Interviewer: A phenylalanine sits on a helix of our target, a Rheinheimera response regulator of citrate/malate metabolism, and a 94-residue minibinder is modelled around it.

The target sequence: MQSNNAPVVLFIDDEQFLLNAYQRMFRQSDWQSLFCLTMKEAYAMLELHPIQLILCDYYLQDGTGAEFFRGLDHKYHAVKRVLLSGSSEDFTDELIKAGLVDQVLSKPCSKQQLSLVIEGYLASVKSASCLS

The starting binder: SDNDAYLTEEEIRERHKKAVEGYPEDLAQLEKFLKRNKIDLKDPADLDLALKYLDVIESGVQSDVEPSQNEELKGLKKEAKDKLIGEERKKLLQ

Folding the sequences together gives this model.
């Protein structure tokens, strides 16, 4: 219970009720979940924790998820980036082609959808660390 | 693990009680969210979107409750759904 080698996933959304829902959904998951309301908090969390996957809402109080990902230091290039958006697929194509995000999901996301997406990315990170 | 669940009955009961008691506050926050985002419950697509957000809240609470609390939660879910639908349906029935 002390030391936790579980993968770390960061959720960024300016709606506390959504973060509360995600916390409850994933309280007993195989990963450690961290939660931020703002981009500023998220940048601080990245400096403090070995985050492997970020799920970020597009509209935030202090900017957009696209701005957040664009502002990430290059040292975080291996971190998987998922954007949650209620907008049209035009965002999706542009952001993915630019290499800014790995995937865009339509809000709201069900527990099942989030679980499948998160587990998929965490499995790929685990495979990459198990070298031949 | 099955062998190592050493929470007292009181601690387990309190966790589940908090999950159900927190539901009204999450619903109040959802209502504020819908208003801020100008979700029009008369629009079928917007109503469907609102119900999907409600399902997110409900899935979270459901993850924290015991089966014995399912009937109480079911009642709360019905009340929340009726509230989202009720005003617009009421207008349609006149």

How do they meet?

Designer: That ring is target Phe17, surrounded by Gln29, Leu30 and Phe33 from the binder's first helix and Ile57 from its second. Binder Leu49, Lys52 and Tyr53 rest on target Pro108, while binder Asp26, Arg36 and Asp64 form salt bridges with target Arg24, Glu15 and Arg27, respectively. All structures and binding changes here are computed, not measured in a lab.

Interviewer: Each step applies swaps to the best binder so far, the running best. How does D48N+V61L compare with the start?

Designer: It probably matches it in predicted binding, so the start stays. On the second helix, binder Leu61 leans on target Arg24, which valine only grazed, but binder Asp64 stops packing there. Binder position 48 has no steady contact either way.

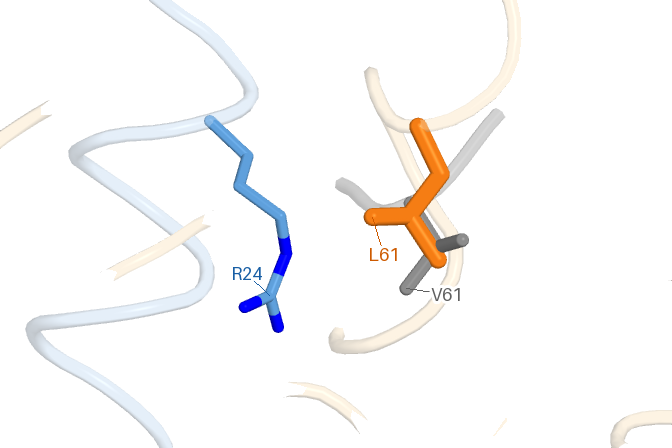
V61L beside target Arg24, with the old side chain gray, the new one orange and the target blue. Throughout, dashed lines are the polar contacts of just the one model drawn; a bond that most other predictions lack is treated as absent in the text.

Interviewer: How does L49F+S59A fare?

Designer: It is predicted to fare worse. Binder Phe49 loses leucine's contact with target Pro108, and Ala59 no longer brushes target Lys111. The ring may fit less well than leucine, but the two swaps aren't separated.

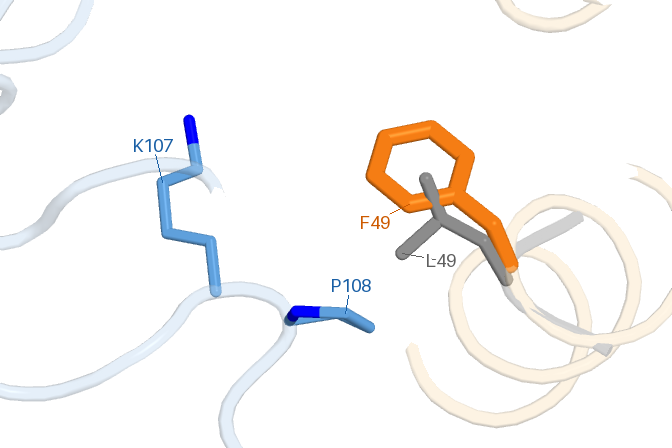
L49F near target Lys107 and Pro108.

Interviewer: Is D26T+I57N+G60Y a gain, a loss or neutral?

Designer: A large predicted loss, with no reliable pose. In the binder, Thr26 lacks the charge that paired with target Arg24, Asn57 brings a polar amide to target Phe17, and Tyr60 adds bulk where glycine skimmed target Ala21 and Met25. Any of these could be responsible.

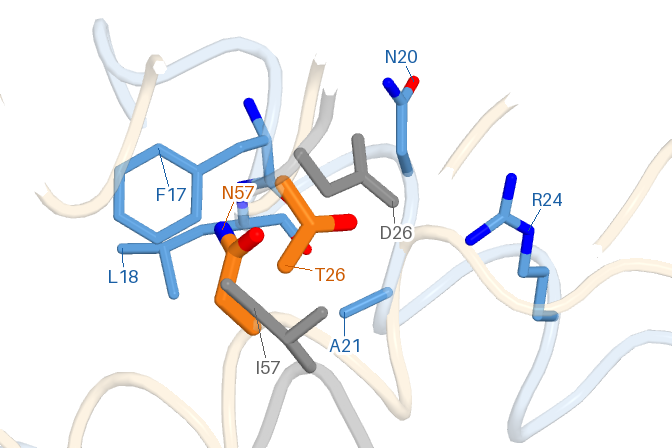
D26T and I57N laid onto the earlier pose, near target Phe17, Ala21 and Arg24.

Interviewer: What does R36V+L49F+Y53F do to the strength of the complex?

Designer: It greatly weakens it in the model. Binder Val36 gives up the salt bridge to target Glu15. Both new rings touch target Pro108, and binder Phe53 also reaches target Phe17 and Lys107. Extra packing may not repay a lost charge and hydroxyl.

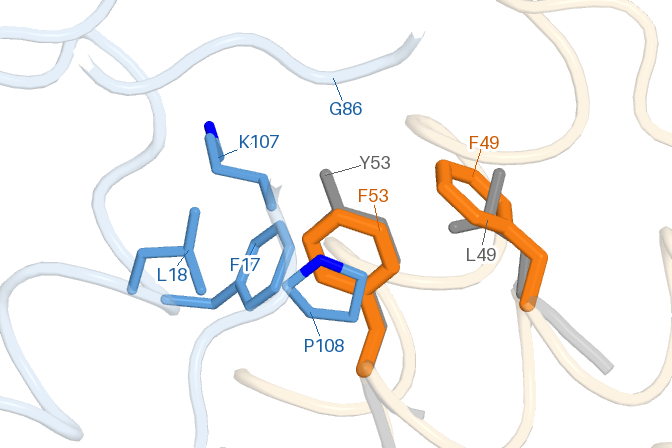
Y53F and L49F near target Phe17, Leu18, Lys107 and Pro108.

Interviewer: How would binding shift with L49I+V56Y+G60L?

Designer: It is expected to weaken sharply, and the binder's placement becomes uncertain. Binder Val56 and Gly60 both faced target Met25, so much larger side chains there may hold the second helix away.

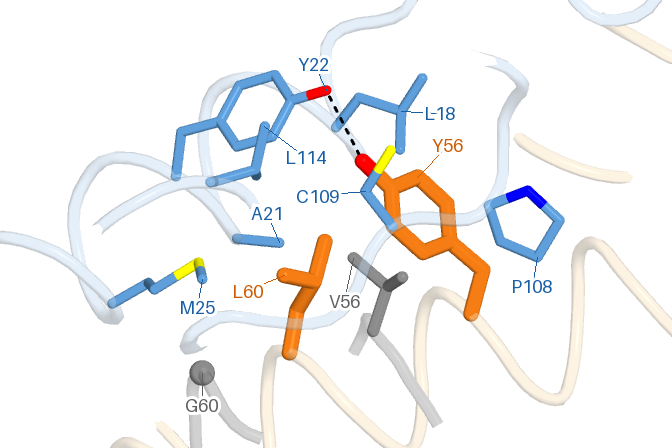
V56Y and G60L near target Ala21, Tyr22 and Met25.

Interviewer: How does R15K+D26F compare with the running best?

Designer: It is predicted to underperform badly, without a trustworthy pose. Binder Arg15 only grazed target Gln28, and lysine keeps its charge. Replacing binder Asp26, the partner of target Arg24, with an uncharged ring seems the likelier cause.

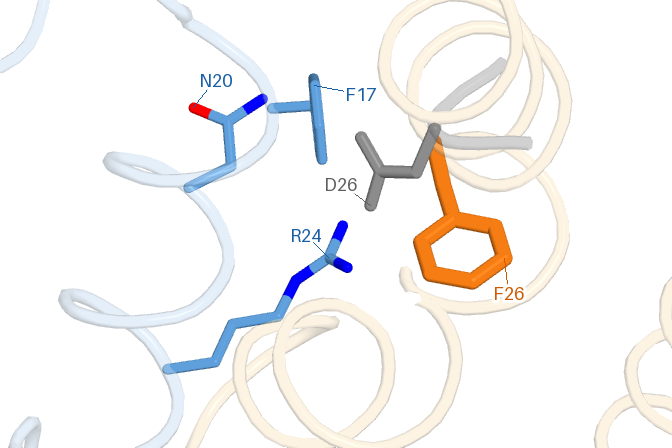
D26F laid onto the earlier pose, near target Phe17, Asn20 and Arg24.

Interviewer: How does G22Y+Y53R+V61F fare?

Designer: Far worse in the prediction, which finds no convincing arrangement. Binder Tyr53 lay on target Leu18 and Pro108, a nonpolar patch that probably suits arginine poorly. The other swaps put rings where the binder just brushed target Arg24.

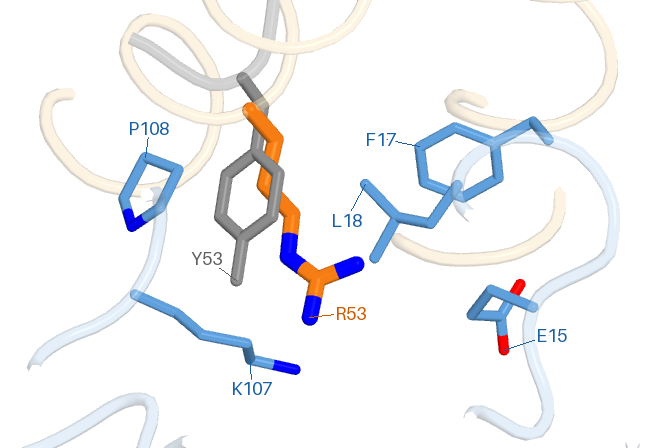
Y53R near target Leu18, Lys107 and Pro108.

Interviewer: How would you label D26S+L30F?

Designer: A large computed loss, with the pose unresolved. Binder Ser26 cannot form a salt bridge with target Arg24, and binder Phe30 may crowd target Phe17. Every replacement of Asp26 so far removes its charge and fares badly, though always alongside other swaps.

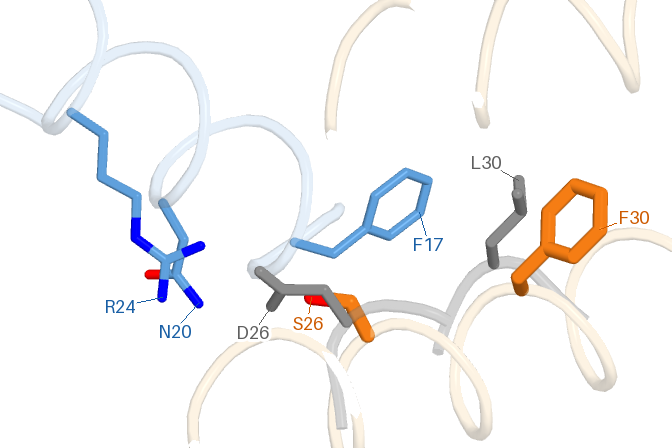
D26S and L30F laid onto the earlier pose, near target Phe17, Asn20 and Arg24.

Interviewer: What does V56I+I57V do to the complex?

Designer: It weakens it, by prediction. Binder Ile56 keeps target Met25 and adds Pro108 and Cys109, while binder Val57 still meets target Phe17. The contacts don't explain the decline.

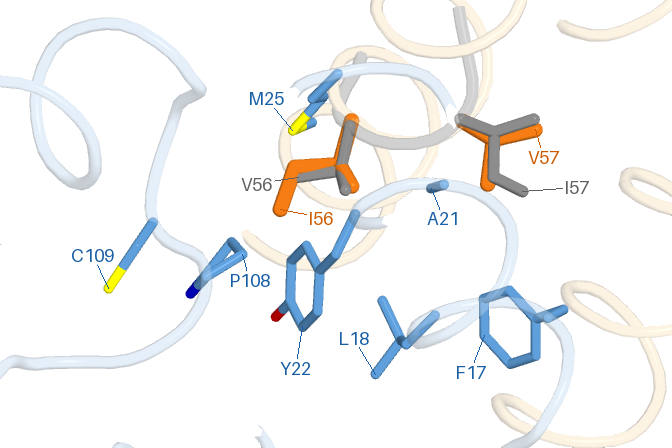
V56I and I57V near target Phe17, Met25, Pro108 and Cys109.

Interviewer: How would binding shift with R15I+K52Y?

Designer: It would likely weaken greatly, and the model offers no dependable pose. Binder Lys52 lay against target Pro108, probably using its flexible carbon chain, which a rigid ring may not mimic. Removing the charge of binder Arg15 could also matter.

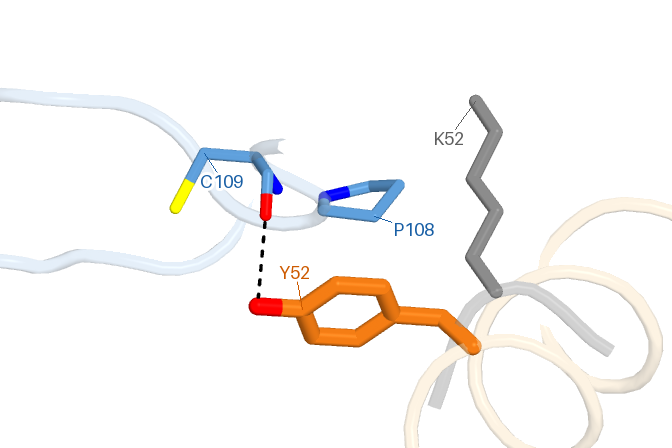
K52Y near target Pro108 and Cys109.

Interviewer: How does Q29V+L30S+Y53D measure up?

Designer: It is predicted to fall far below the running best, still the starting design, and cannot be placed with confidence. Binder Gln29 and Leu30 covered target Phe17, and binder Tyr53 covered target Leu18 and Pro108. Shorter side chains, two of them polar, probably leave those surfaces exposed.

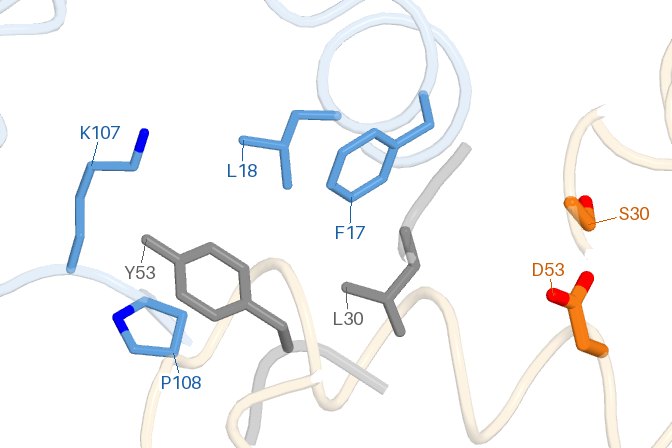
Y53D and L30S laid onto the earlier pose, near target Phe17, Leu18 and Pro108.

Interviewer: How does S59E+V61L+D64E fare?

Designer: It fares better in the model and becomes the running best. Binder Glu59 reaches target Ser110 and hydrogen-bonds to the backbone of target Lys111, which serine hardly touched. Binder Glu64 keeps the bridge to target Arg27 and now packs against it too, while Leu61 only grazes target Arg24. The longer acids plausibly help through reach, though neither is isolated.

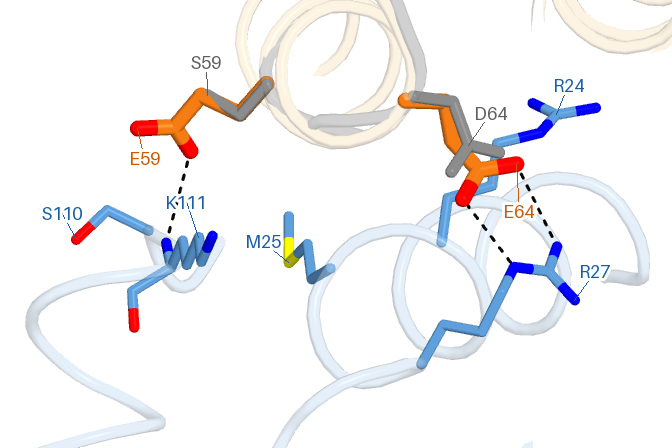
D64E and S59E near target Arg24, Arg27, Ser110 and Lys111.

Interviewer: Gain, loss or neutral for V20I+Y23I?

Designer: A predicted gain, and both are carried forward. Neither first-helix position had a steady contact, and now binder Ile23 merely brushes target Arg24. The effect may be indirect: binder Asp26, Leu61 and Ser63 gain packing on target Asn20, Arg24 and Lys111, respectively, although binder Glu64 loses its packing on target Arg27.

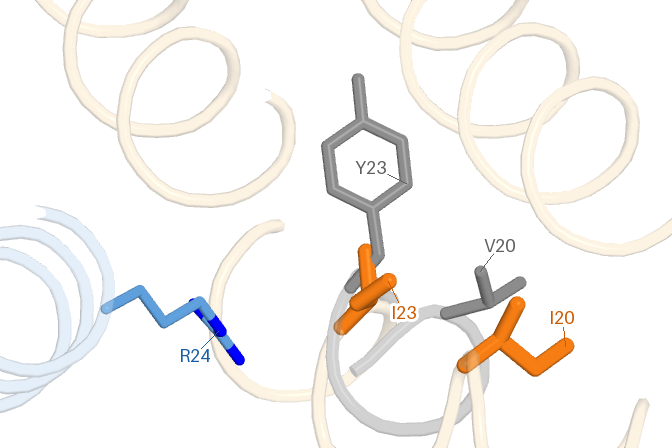
Y23I and V20I with target Arg24.

Interviewer: What does A5K+K52Q+E79K do to the complex?

Designer: It is predicted to weaken it greatly. Binder Gln52 still touches target Pro108, and the new lysines, in a loop and the third helix, make no steady contact. However, binder Arg15 now sits near target Arg27, and binder Asp26 and Ser63 lose packing. Repulsion between those arginines may contribute.

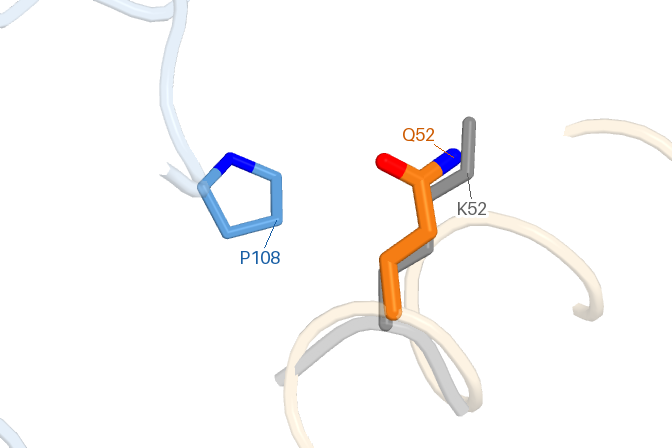
K52Q beside target Pro108.

Interviewer: How would binding shift with P24H+R36K+P67D?

Designer: It is expected to strengthen, making this the running best. Binder Asp67 gains contact with target Gln28, binder Lys36 keeps the bridge to target Glu15, and binder His24 has no steady partner. Some packing disappears, including binder Val56 on target Met25. Removing two prolines may favor the helices, but that is an inference.

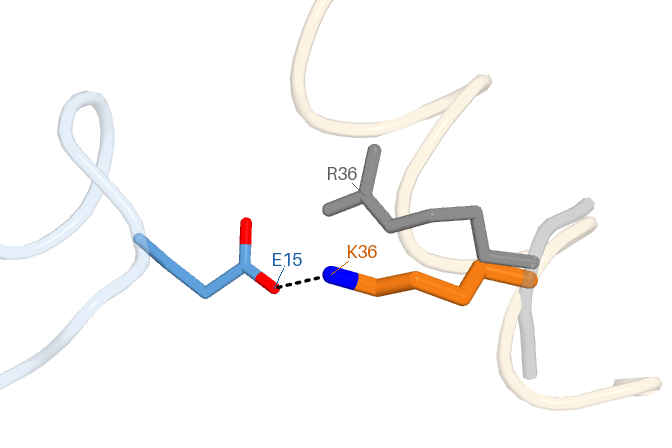
R36K beside target Glu15.

Interviewer: How does F33M+E64D compare?

Designer: It is predicted to underperform by a wide margin. Binder Met33 still touches target Glu15 and Phe17, but offers no aromatic face. Binder Glu64 by now bridges to target Arg24, whereas the shorter aspartate pairs with target Arg27. Either change might be costly.

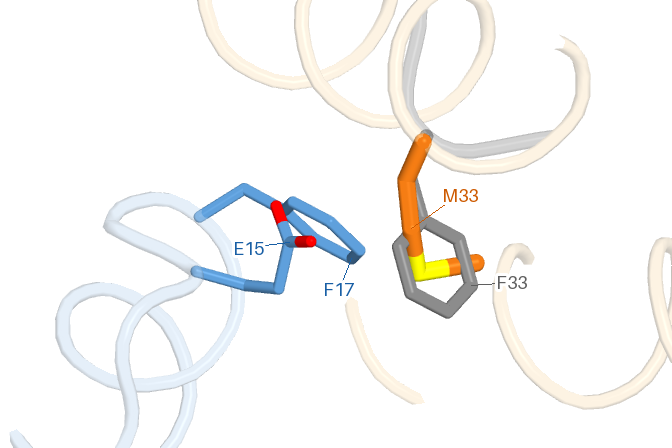
F33M beside target Glu15 and Phe17.

Interviewer: How does L49K+D67N fare?

Designer: About equally in the model, so neither is kept. Binder Lys49 trades packing on target Pro108 for a hydrogen bond to the backbone of target Gly86. Binder Asn67 still meets target Gln28, suggesting that contact needs no charge.

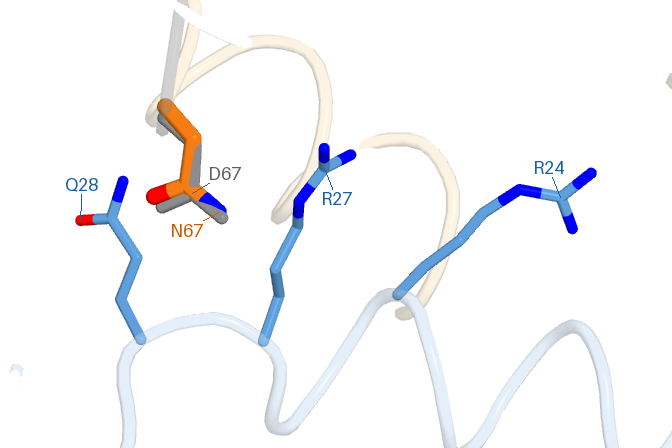
D67N near target Arg24, Arg27 and Gln28.

Interviewer: How would you label K52V+I57L+S63D?

Designer: A large predicted loss. Binder Val52 and Leu57 keep their partners, but Asp63 loses serine's packing on target Met25 and hydrogen bond to target Lys111. Binder Tyr53, Glu59 and Asp67 also shed contacts, so the whole second helix may sit differently.

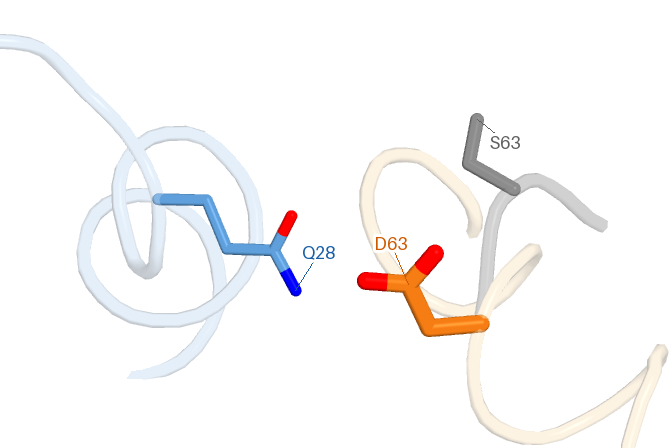
S63D with target Gln28, the old binder laid onto the new pose.

Interviewer: What does K36R+E64D do to the complex?

Designer: Nothing notable is predicted, and the running best stays. Binder Arg36 bridges to target Glu15 as lysine did, and binder Asp64 trades target Arg24 for Arg27. Since E64D is tolerated here, F33M becomes the likelier cause of the drop with F33M+E64D.

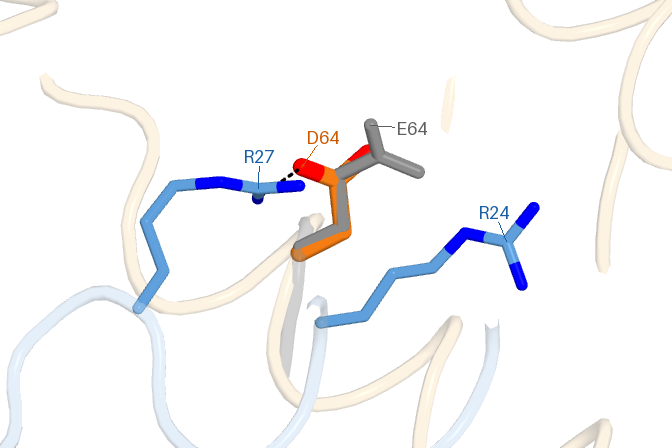
E64D near target Arg24 and Arg27.

Interviewer: Which design is best overall?

Designer: The one carrying S59E+V61L+D64E, V20I+Y23I and P24H+R36K+P67D. Its predicted binding is far better than the start's, and its interface is modelled with confidence.

Its sequence: SDNDAYLTEEEIRERHKKAIEGIHEDLAQLEKFLKKNKIDLKDPADLDLALKYLDVIEEGLQSEVEDSQNEELKGLKKEAKDKLIGEERKKLLQ

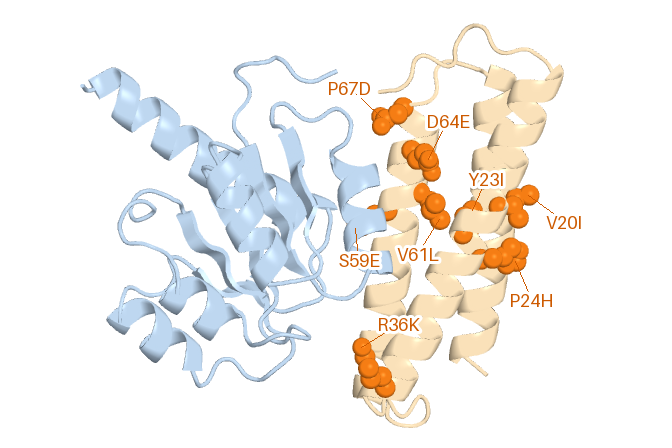
The final complex, with the target pale blue, the binder pale orange and side chains that differ from the start as orange spheres.

Interviewer: What does this target want from a binder?

Designer: The predictions favor enclosing target Phe17 with binder Gln29, aliphatic Leu30 and Ile57, and aromatic Phe33 and Tyr53. That tyrosine also covers target Leu18 and joins binder Leu49 and Lys52 on target Pro108, though lysine seems tolerated at 49.

Around that core, they favor binder acids at 26 and 64 for the target's arginines, lysine or arginine at 36 for target Glu15, and Glu59 and a small Ser63 to hydrogen-bond with target Lys111. Binder Leu61 rests on target Arg24, and aspartate or asparagine at 67 meets target Gln28.

They disfavor removing the binder's charge at 26, adding bulk at 60, putting a charge at 53, and replacing Lys52 or Phe33. Even the modest reshaping of 56 and 57 is predicted to cost binding. Because the swaps come in groups, each single-position preference remains an inference.